Substitutions in a minibinder against a Persicimonas caeni GTP-binding protein

The target is a GTP-binding protein from Persicimonas caeni, possibly a single domain of it.

Target sequence: MVLCDPDDQLVEWSNQHHYRSAHEHDDQVSSVAFEWDRAFHGEKLQRWLRYFLMLNGAHIFRMKGIVAVDGMDTRMVFQGVHKLFEARSDQPWGDAPRRSQMVFIGRHLDEDVLVSSLEECLI

Starting binder sequence: SPFVKIGDLSDEEIASLEERKLPVNIPNEASEAEKERRKKAVVAKAKKVAKKSGLPALVEINIFAKNGVLPSMRMILIEPGQ

Backbone model:
């Protein structure tokens, strides 16, 4: 089964999947993504982020997130590259759906730990 | 598992994390030189904390303004031996 949209580029690069073996040399280097339609409790999410980074941040190569926080009309944006992380609000949601998304890229990612701990922060 | 679950932490482990979290709050109106000096100072302190404990420290740099600017935070993970 093709993991990417087969109509995307229609590039005859089944080889993109072949070169993944060279890029997958390091066990457990992977990417996980999450979405939620519920808002986060801001203080719980902040506490989660601090503890998560101190405990597991060495395994994170990159992270990005745009989340809805209860009581905030703006998007809360997270991003990180290696040991440098930033959280800030950027623009109002306006009429856009308040849909939270997070993506993590790293080594030895544990999707079940990530999703269960983040879900504890939802309203 | 290499990922540590936050819910599995003891009260002692939580206290250790809180001792290794080093916030600094810098007024937005401070000069860029003063902001850099304060950032460097807290990073140096975090390196000492991480070395002493053998565990990671987290620098939290908050830039704030009195006119209601939305919160922002930058974080730097400092591992022992850096």
């Amino acid at each position: 089964m093709v993991l990417c949209d087969p109509d995307d580029q229609l590039v005859e690069w089944s080889n993109q999947h072949h070169y993944r073996s060279a890029h997958e040399h390091d066990d457990q280097v992977s990417s996980v993504a999450f979405e939620w339609d519920r808002a986060f409790h801001g203080e719980k999410l902040q506490r989660w982020l601090r503890y998560f980074l101190m405990l597991n941040g060495a395994h994170i190569f990159r992270m990005k997130g745009i989340v809805a926080v209860d009581g905030m009309d703006t998007r809360m944006v997270f991003q990180g590259v290696h040991k440098l992380f930033e959280a800030r609000s950027d623009q109002p949601w306006g009429d856009a759906p308040r849909r939270s998304q997070m993506v993590f890229i790293g080594r030895h990612l544990d999707e079940d730990v990530l999703v269960s701990s983040l879900e504890e922060c939802l309203i | 598992s290499p990922f540590v679950k936050i819910g599995d932490l003891s009260d002692e482990e939580i206290a250790s994390l809180e001792e290794r979290k080093l916030p600094v709050n810098i007024p937005n109106e401070a000069s860029e030189a003063e902001k850099e000096r304060r950032k460097k100072a807290v990073v140096a302190k975090a390196k000492k904390v991480a070395k002493k404990s053998g565990l990671p420290a987290l620098v939290e740099i908050n830039i704030f303004a009195k006119n209601g600017v939305l919160p922002s935070m930058r974080m730097i993970l400092i591992e022992p031996g850096q």

All structures and outcomes described here are computed rather than measured, and real binding may differ.

(1) The substitution K21->H, in the binder's first strand, leaves predicted affinity about the same. K21 lies against target R50, placing like charges close together, and the largely neutral histidine keeps the contact without that charge. Binder E60 also gains a hydrogen bond to target Q46, but these changes bring no clear benefit. The starting design remains the running best.

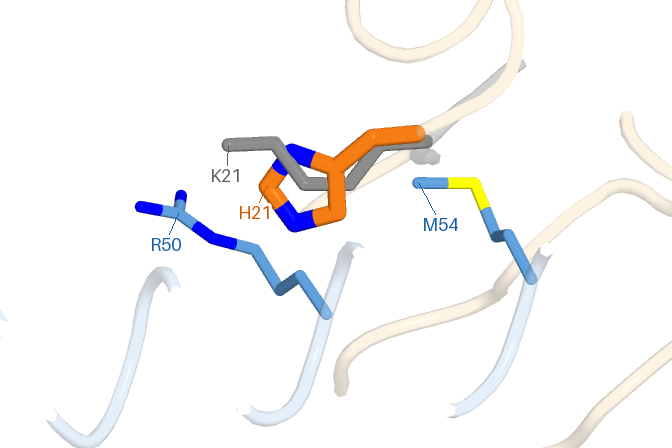
Binder K21->H, with the old side chain in gray, the new one in orange, and target R50 and M54 in blue. In every panel, a dashed line is a polar contact in that particular model; the text counts only contacts that most of the models share.

(2) With F3->L, in the binder's N-terminal loop, predicted affinity is essentially unchanged. F3 touches target F52, N56, H59, H108, L109, D110 and L114. Leucine gives up F52 and H108 but reaches target V113, suggesting that this patch can accept a nonpolar side chain without a ring. The substitution is not kept.

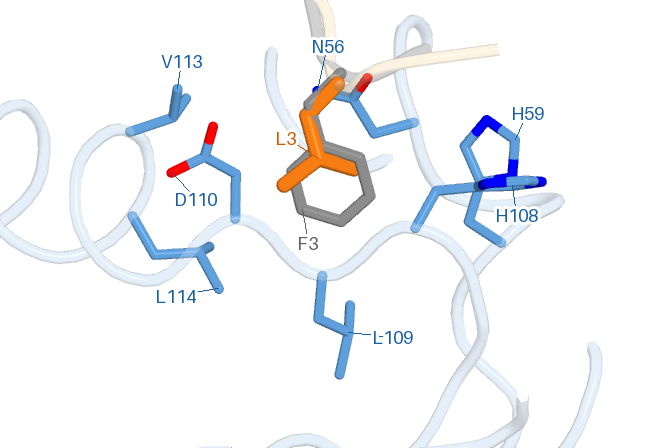
Binder F3->L beside target N56, H59, H108, L109, D110, V113 and L114.

(3) M73->F, in the binder's third strand, gives a better predicted binder. M73 offers only backbone hydrogen bonding to target A87. Phenylalanine preserves this strand pairing and adds contacts with target Q46, L49, F78 and A87, probably because its rigid ring fills a largely nonpolar space between the target's helix and sheet. Binder E60 and N62 also gain hydrogen bonds to target Q46. This design becomes the running best.

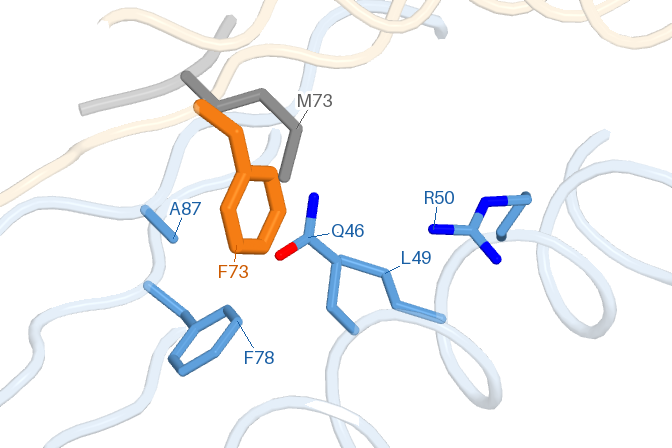
Binder M73->F among target Q46, L49, R50, F78 and A87.

(4) A57->I and L77->Y, in the binder's second and third strands, make predicted affinity fall sharply. Position 57 has no steady target contact with either side chain. Y77 keeps the backbone pairing with target K83 but touches target M54 in place of G57. The tyrosine may fit poorly against the target helix, or the isoleucine may strain the binder's own fold; this round cannot separate the two. Both are discarded.

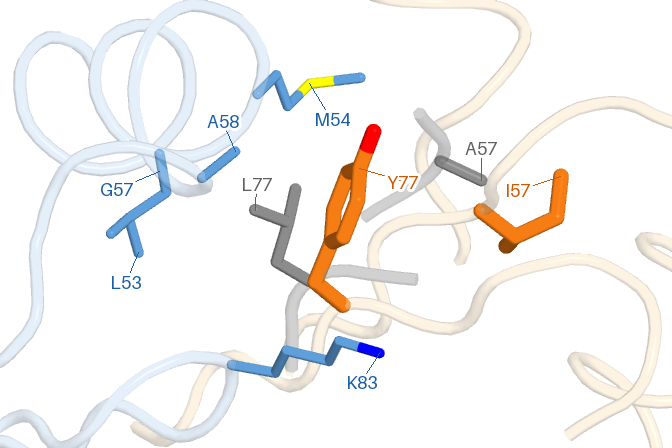
Binder L77->Y and A57->I, with target L53, M54, G57, A58 and K83.

(5) S1->N and L9->V, both in the binder's N-terminal loop, have little effect on predicted affinity. S1 hydrogen-bonds to target D110, whereas N1 finds no lasting partner, so that bond appears dispensable. The shorter valine still reaches target L55, preserving the nonpolar contact that L9 makes. Neither substitution is carried forward.

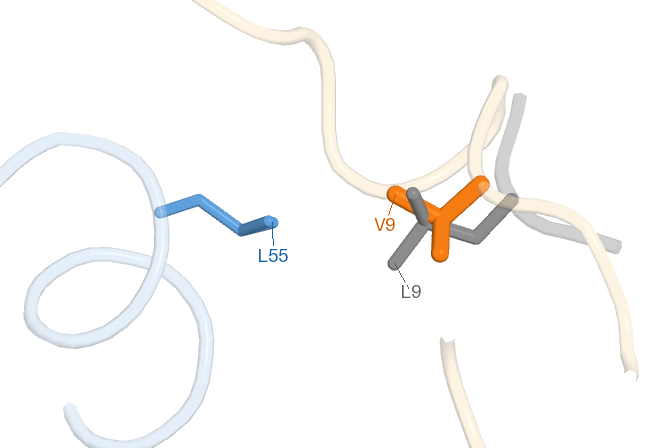
Binder L9->V next to target L55.

(6) Combining F3->I with R74->L, in the binder's third strand, yields a comparable predicted binder. I3 covers less of the target than F3, retaining only N56, H108, L109 and D110. Binder R74 merely grazes target F85 and E86, while leucine rests against target L84 and E86. A loss at one site may offset a gain at the other, or both may matter little. The running best stands.

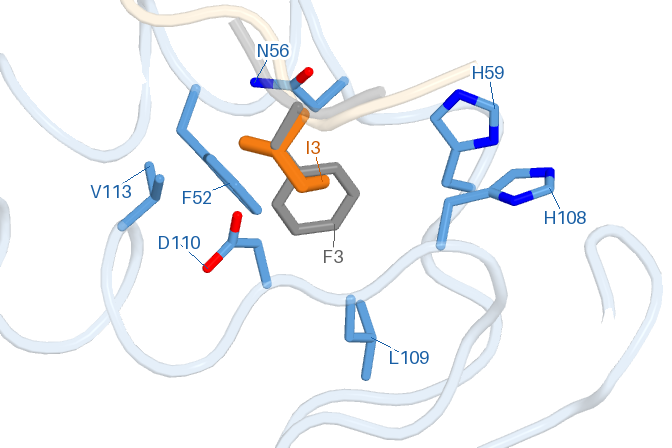
Binder F3->I with target F52, N56, H59, H108, L109, D110 and V113.

(7) After L70->I, in the loop before the binder's third strand, and R74->H, predicted affinity is lower. L70 contacts target T74 and S89, but isoleucine only brushes S89. H74 meets target E86 more fully than the arginine does. The weakened loop contact is a possible cause, although neither substitution is tested alone, and both are dropped.

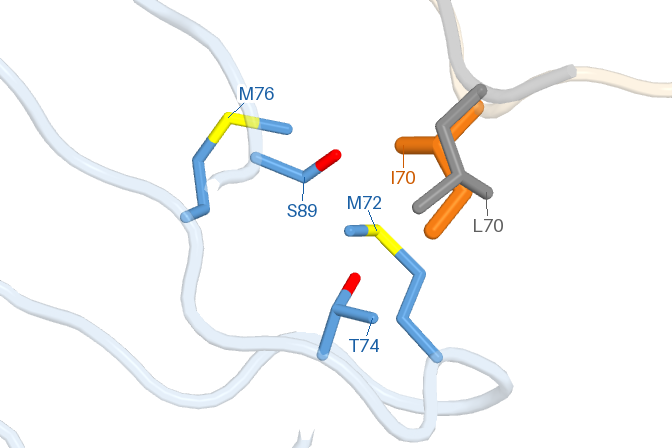
Binder L70->I near target M72, T74, M76 and S89.

(8) When F3->L is paired with L70->I, predicted affinity holds about level. L3 lets go of target F52, H59 and H108, and I70 has no steady target contact. Since the contacts of binder L70 can disappear here without evident cost, the decline in round 7 more likely involves H74 or that particular combination. The pair is not adopted.

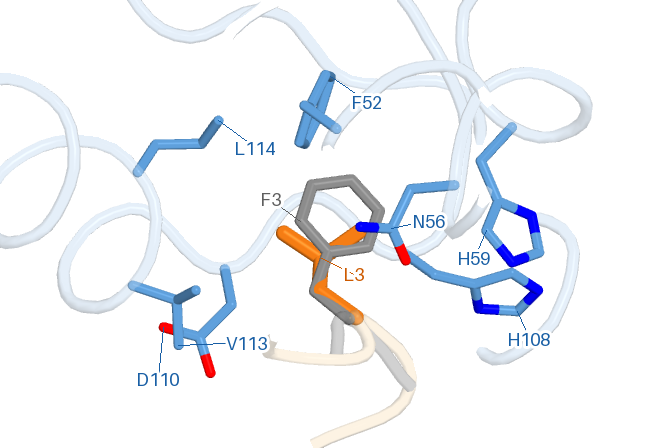
Binder F3->L with target F52, N56, H59, H108, D110, V113 and L114.

(9) With F3->M and K21->H together, predicted affinity rises. The flexible methionine retains target F52, N56, H59, L109, D110 and V113 while releasing H108 and L114. H21 replaces the like-charge approach to target R50 with a hydrogen bond, and binder S1 gains a backbone hydrogen bond to target H59. In round 1, on the starting design, H21 alone neither forms its bond nor helps, so the benefit may come from methionine or from the combination. Both substitutions enter the running best.

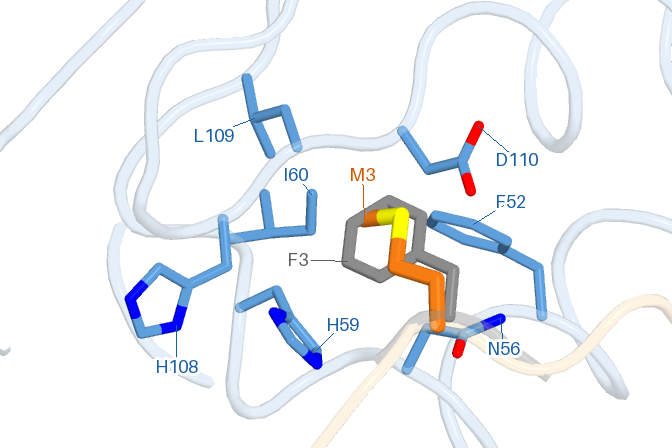
Binder F3->M among target F52, N56, H59, I60, H108, L109 and D110.

(10) L77->Y and E79->W, the latter in the binder's C-terminal loop, produce a much poorer predicted binder. Y77 keeps the contacts of leucine and adds target L53 and M54. W79 lies against target A58, leaving target K83 without the neighboring acidic side chain of E79. Tyrosine at 77 is common to this round and round 4, which suggests that its bulk is unwelcome despite the added contacts, though it is not isolated in either. Neither substitution is retained.

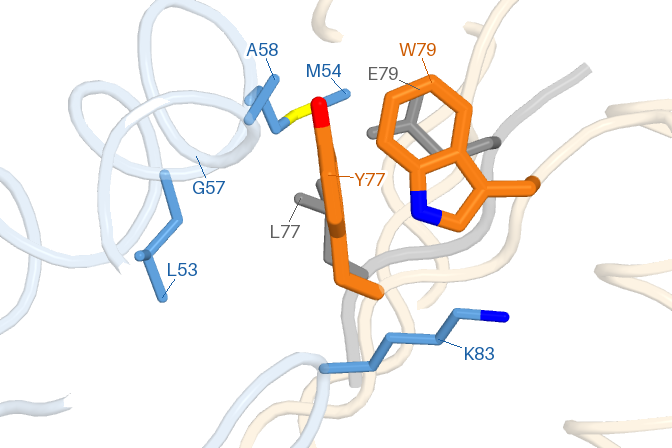
Binder L77->Y and E79->W beside target L53, M54, G57, A58 and K83.

(11) L58->I, in the binder's second strand, makes no appreciable difference to predicted affinity. Both isomers lie against target R50, L53 and M54. This face of the target helix seems to accept either branching pattern in a nonpolar side chain of this size. The running best keeps L58.

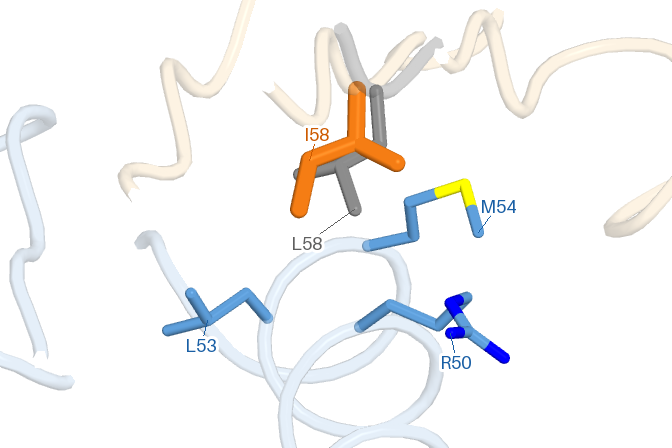
Binder L58->I against target R50, L53 and M54.

(12) M3->T together with M75->Y, in the binder's third strand, lowers predicted affinity. The small, polar threonine hydrogen-bonds to the backbone of target H108 and D110 but abandons F52, N56, H59 and L109. Y75 stays paired with the backbone of target F85 and trades contact with target R50 for contact with F85. Binder V4 loses its hydrogen bond to target N56, and binder H21 and E60 lose their polar links to R50. Any of these losses could contribute, and the pair is set aside.

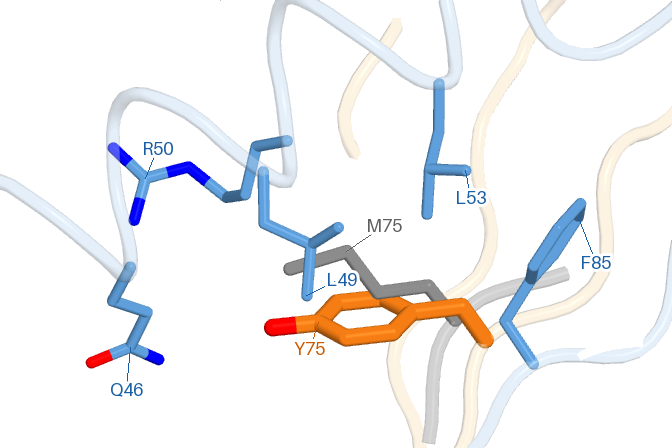
Binder M75->Y with target Q46, L49, R50, L53 and F85.

(13) The design carrying E60->K, in the binder's second strand, and L77->G is a poorer predicted binder. K60 still hydrogen-bonds to target Q46, but puts a positive charge beside target R50 where glutamate forms a salt bridge. G77 maintains the backbone pairing with target K83 yet has no side chain to cover G57 and K83. Either change plausibly costs more than a new salt bridge from binder E18 to target R50 recovers. Both are rejected.

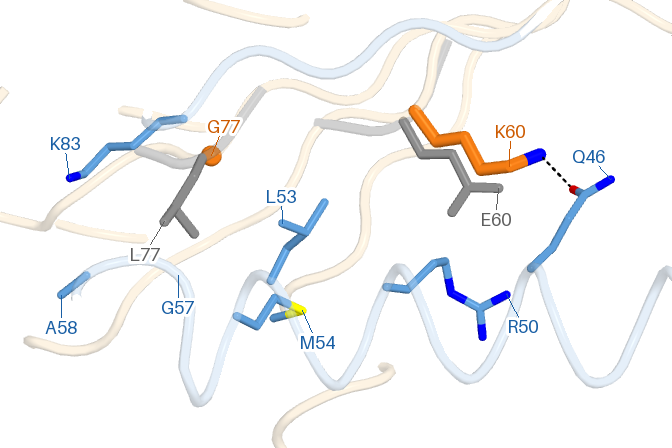
Binder L77->G and E60->K, with target Q46, R50, L53, M54, G57, A58 and K83.

(14) P71->L, just before the binder's third strand, leaves predicted affinity roughly where it is. Proline skims target M76, and leucine makes similarly faint contact with target R88 and S89, so the position appears peripheral. A salt bridge forms between binder R74 and target E86 without a noticeable return. P71 stays.

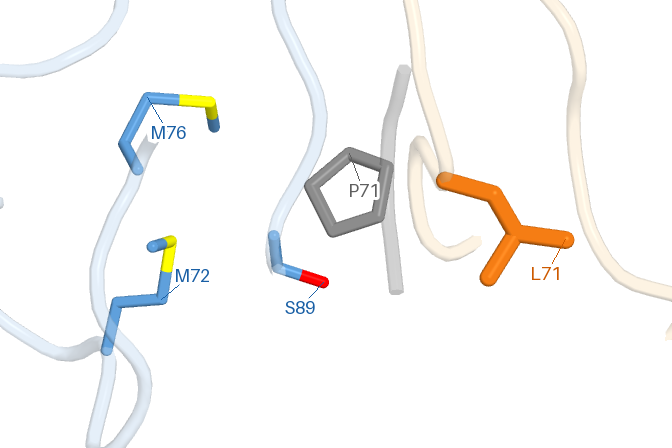
Binder P71->L near target M72, M76 and S89.

(15) With M75->F, predicted affinity is similar to that of the running best. The ring preserves methionine's contacts with target L49, R50 and L53 and its backbone pairing with target F85, and now also leans on F85. Binder F73 meanwhile loses target L49, hinting that the neighboring rings compete for the same nonpolar surface. Methionine is retained.

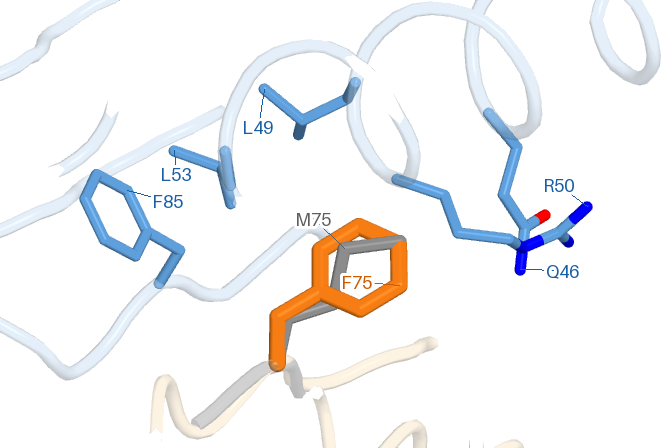
Binder M75->F among target Q46, L49, R50, L53 and F85.

(16) R20->I, in the binder's first helix, and F73->W give a far lower predicted affinity. R20 has only glancing contact with target M54, and I20 has none that persists. W73 meets the same target residues as F73, but binder E60 loses its salt bridge to target R50, and binder M75 and L77 part from target L53 and G57, respectively. The larger ring may wedge the binder's sheet away from the target helix, although an effect of I20 cannot be excluded. Neither is kept.

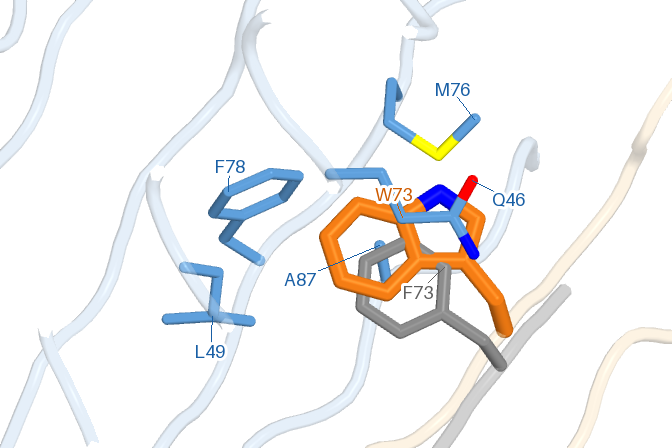
Binder F73->W with target Q46, L49, M76, F78 and A87.

(17) E79->D, in the binder's C-terminal loop, scarcely alters predicted affinity. Glutamate rests against target K83, and the shorter aspartate forms a salt bridge with it. Charge pairs at the edge of an interface often add little because water competes for both partners, which may apply here. The running best keeps E79.

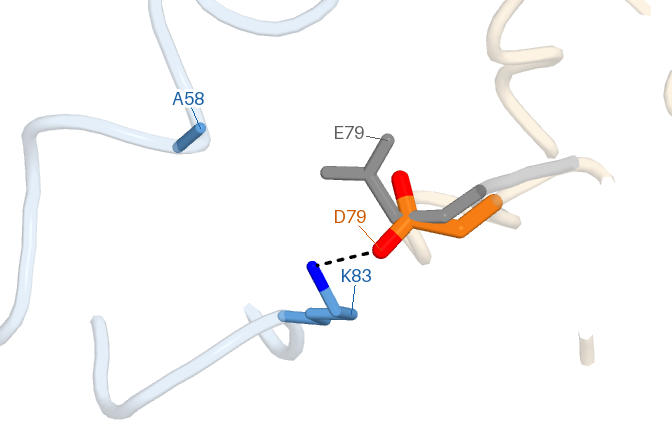
Binder E79->D beside target A58 and K83.

(18) L70->S results in a roughly equivalent predicted binder. Serine exchanges leucine's contact with target S89 for a hydrogen bond to the same residue. As in round 8, this binder loop position does not seem to depend on the fit of leucine. The substitution is not taken up.

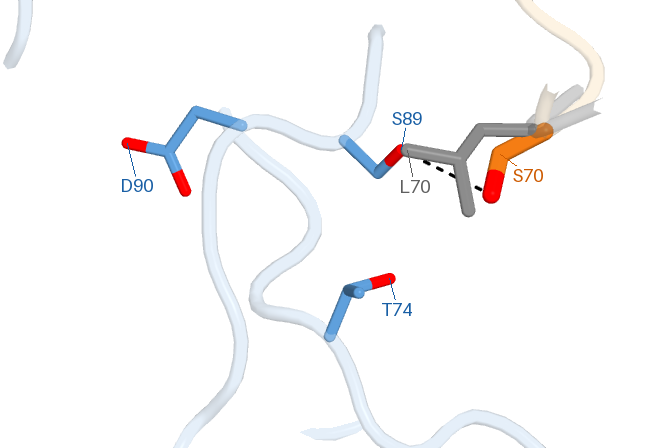
Binder L70->S near target T74, S89 and D90.

The best design overall is that of round 9, which carries F3->M, K21->H and M73->F. Its predicted affinity is far higher than that of the starting design, and its interface is modelled with confidence.

Final binder sequence: SPMVKIGDLSDEEIASLEERHLPVNIPNEASEAEKERRKKAVVAKAKKVAKKSGLPALVEINIFAKNGVLPSFRMILIEPGQ

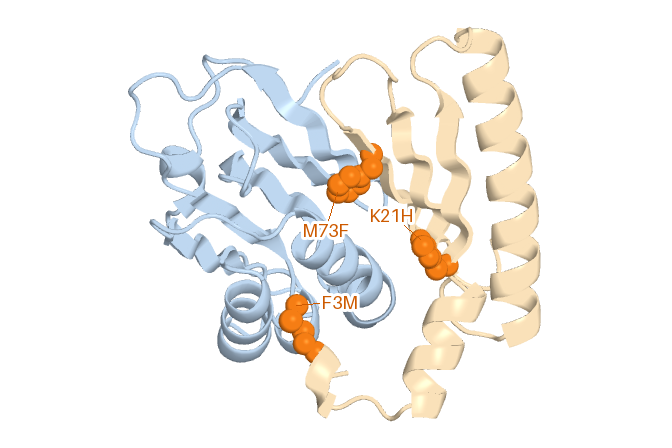
The final complex, with the target in pale blue, the binder in pale orange, and the side chains that differ from the start as orange spheres.

The predictions favor a binder strand whose positions 73, 75 and 77 pair through the backbone with target A87, F85 and K83 while turning nonpolar side chains toward the target helix. Phenylalanine at binder position 73, next to target L49 and F78, is the only substitution that raises predicted affinity on its own. Methionine or phenylalanine suits binder position 75, leucine suits 77, and leucine or isoleucine serves at 58 on the second strand.

Beside this core, the predictions favor a sizeable nonpolar residue at binder position 3, with binder V4, I6, L9 and L17 covering the target helix from W48 to L55. Around target R50 and Q46, the preferred design has glutamate at binder position 60 and histidine at 21, the latter improving the prediction only when introduced with M3. The substitutions tried at binder positions 1, 70, 71 and 74 offer no predicted gain, and either acidic residue serves at 79.

Binder choices to avoid are tryptophan at 73 or 79, tyrosine or glycine at 77, tyrosine at 75, lysine at 60 and threonine at 3, with the caution that each appears only alongside another substitution. Overall, the predictions favor side chains that fit the space between the target's helix and sheet while leaving the nearby polar links intact, and extra bulk alone does not ensure a gain.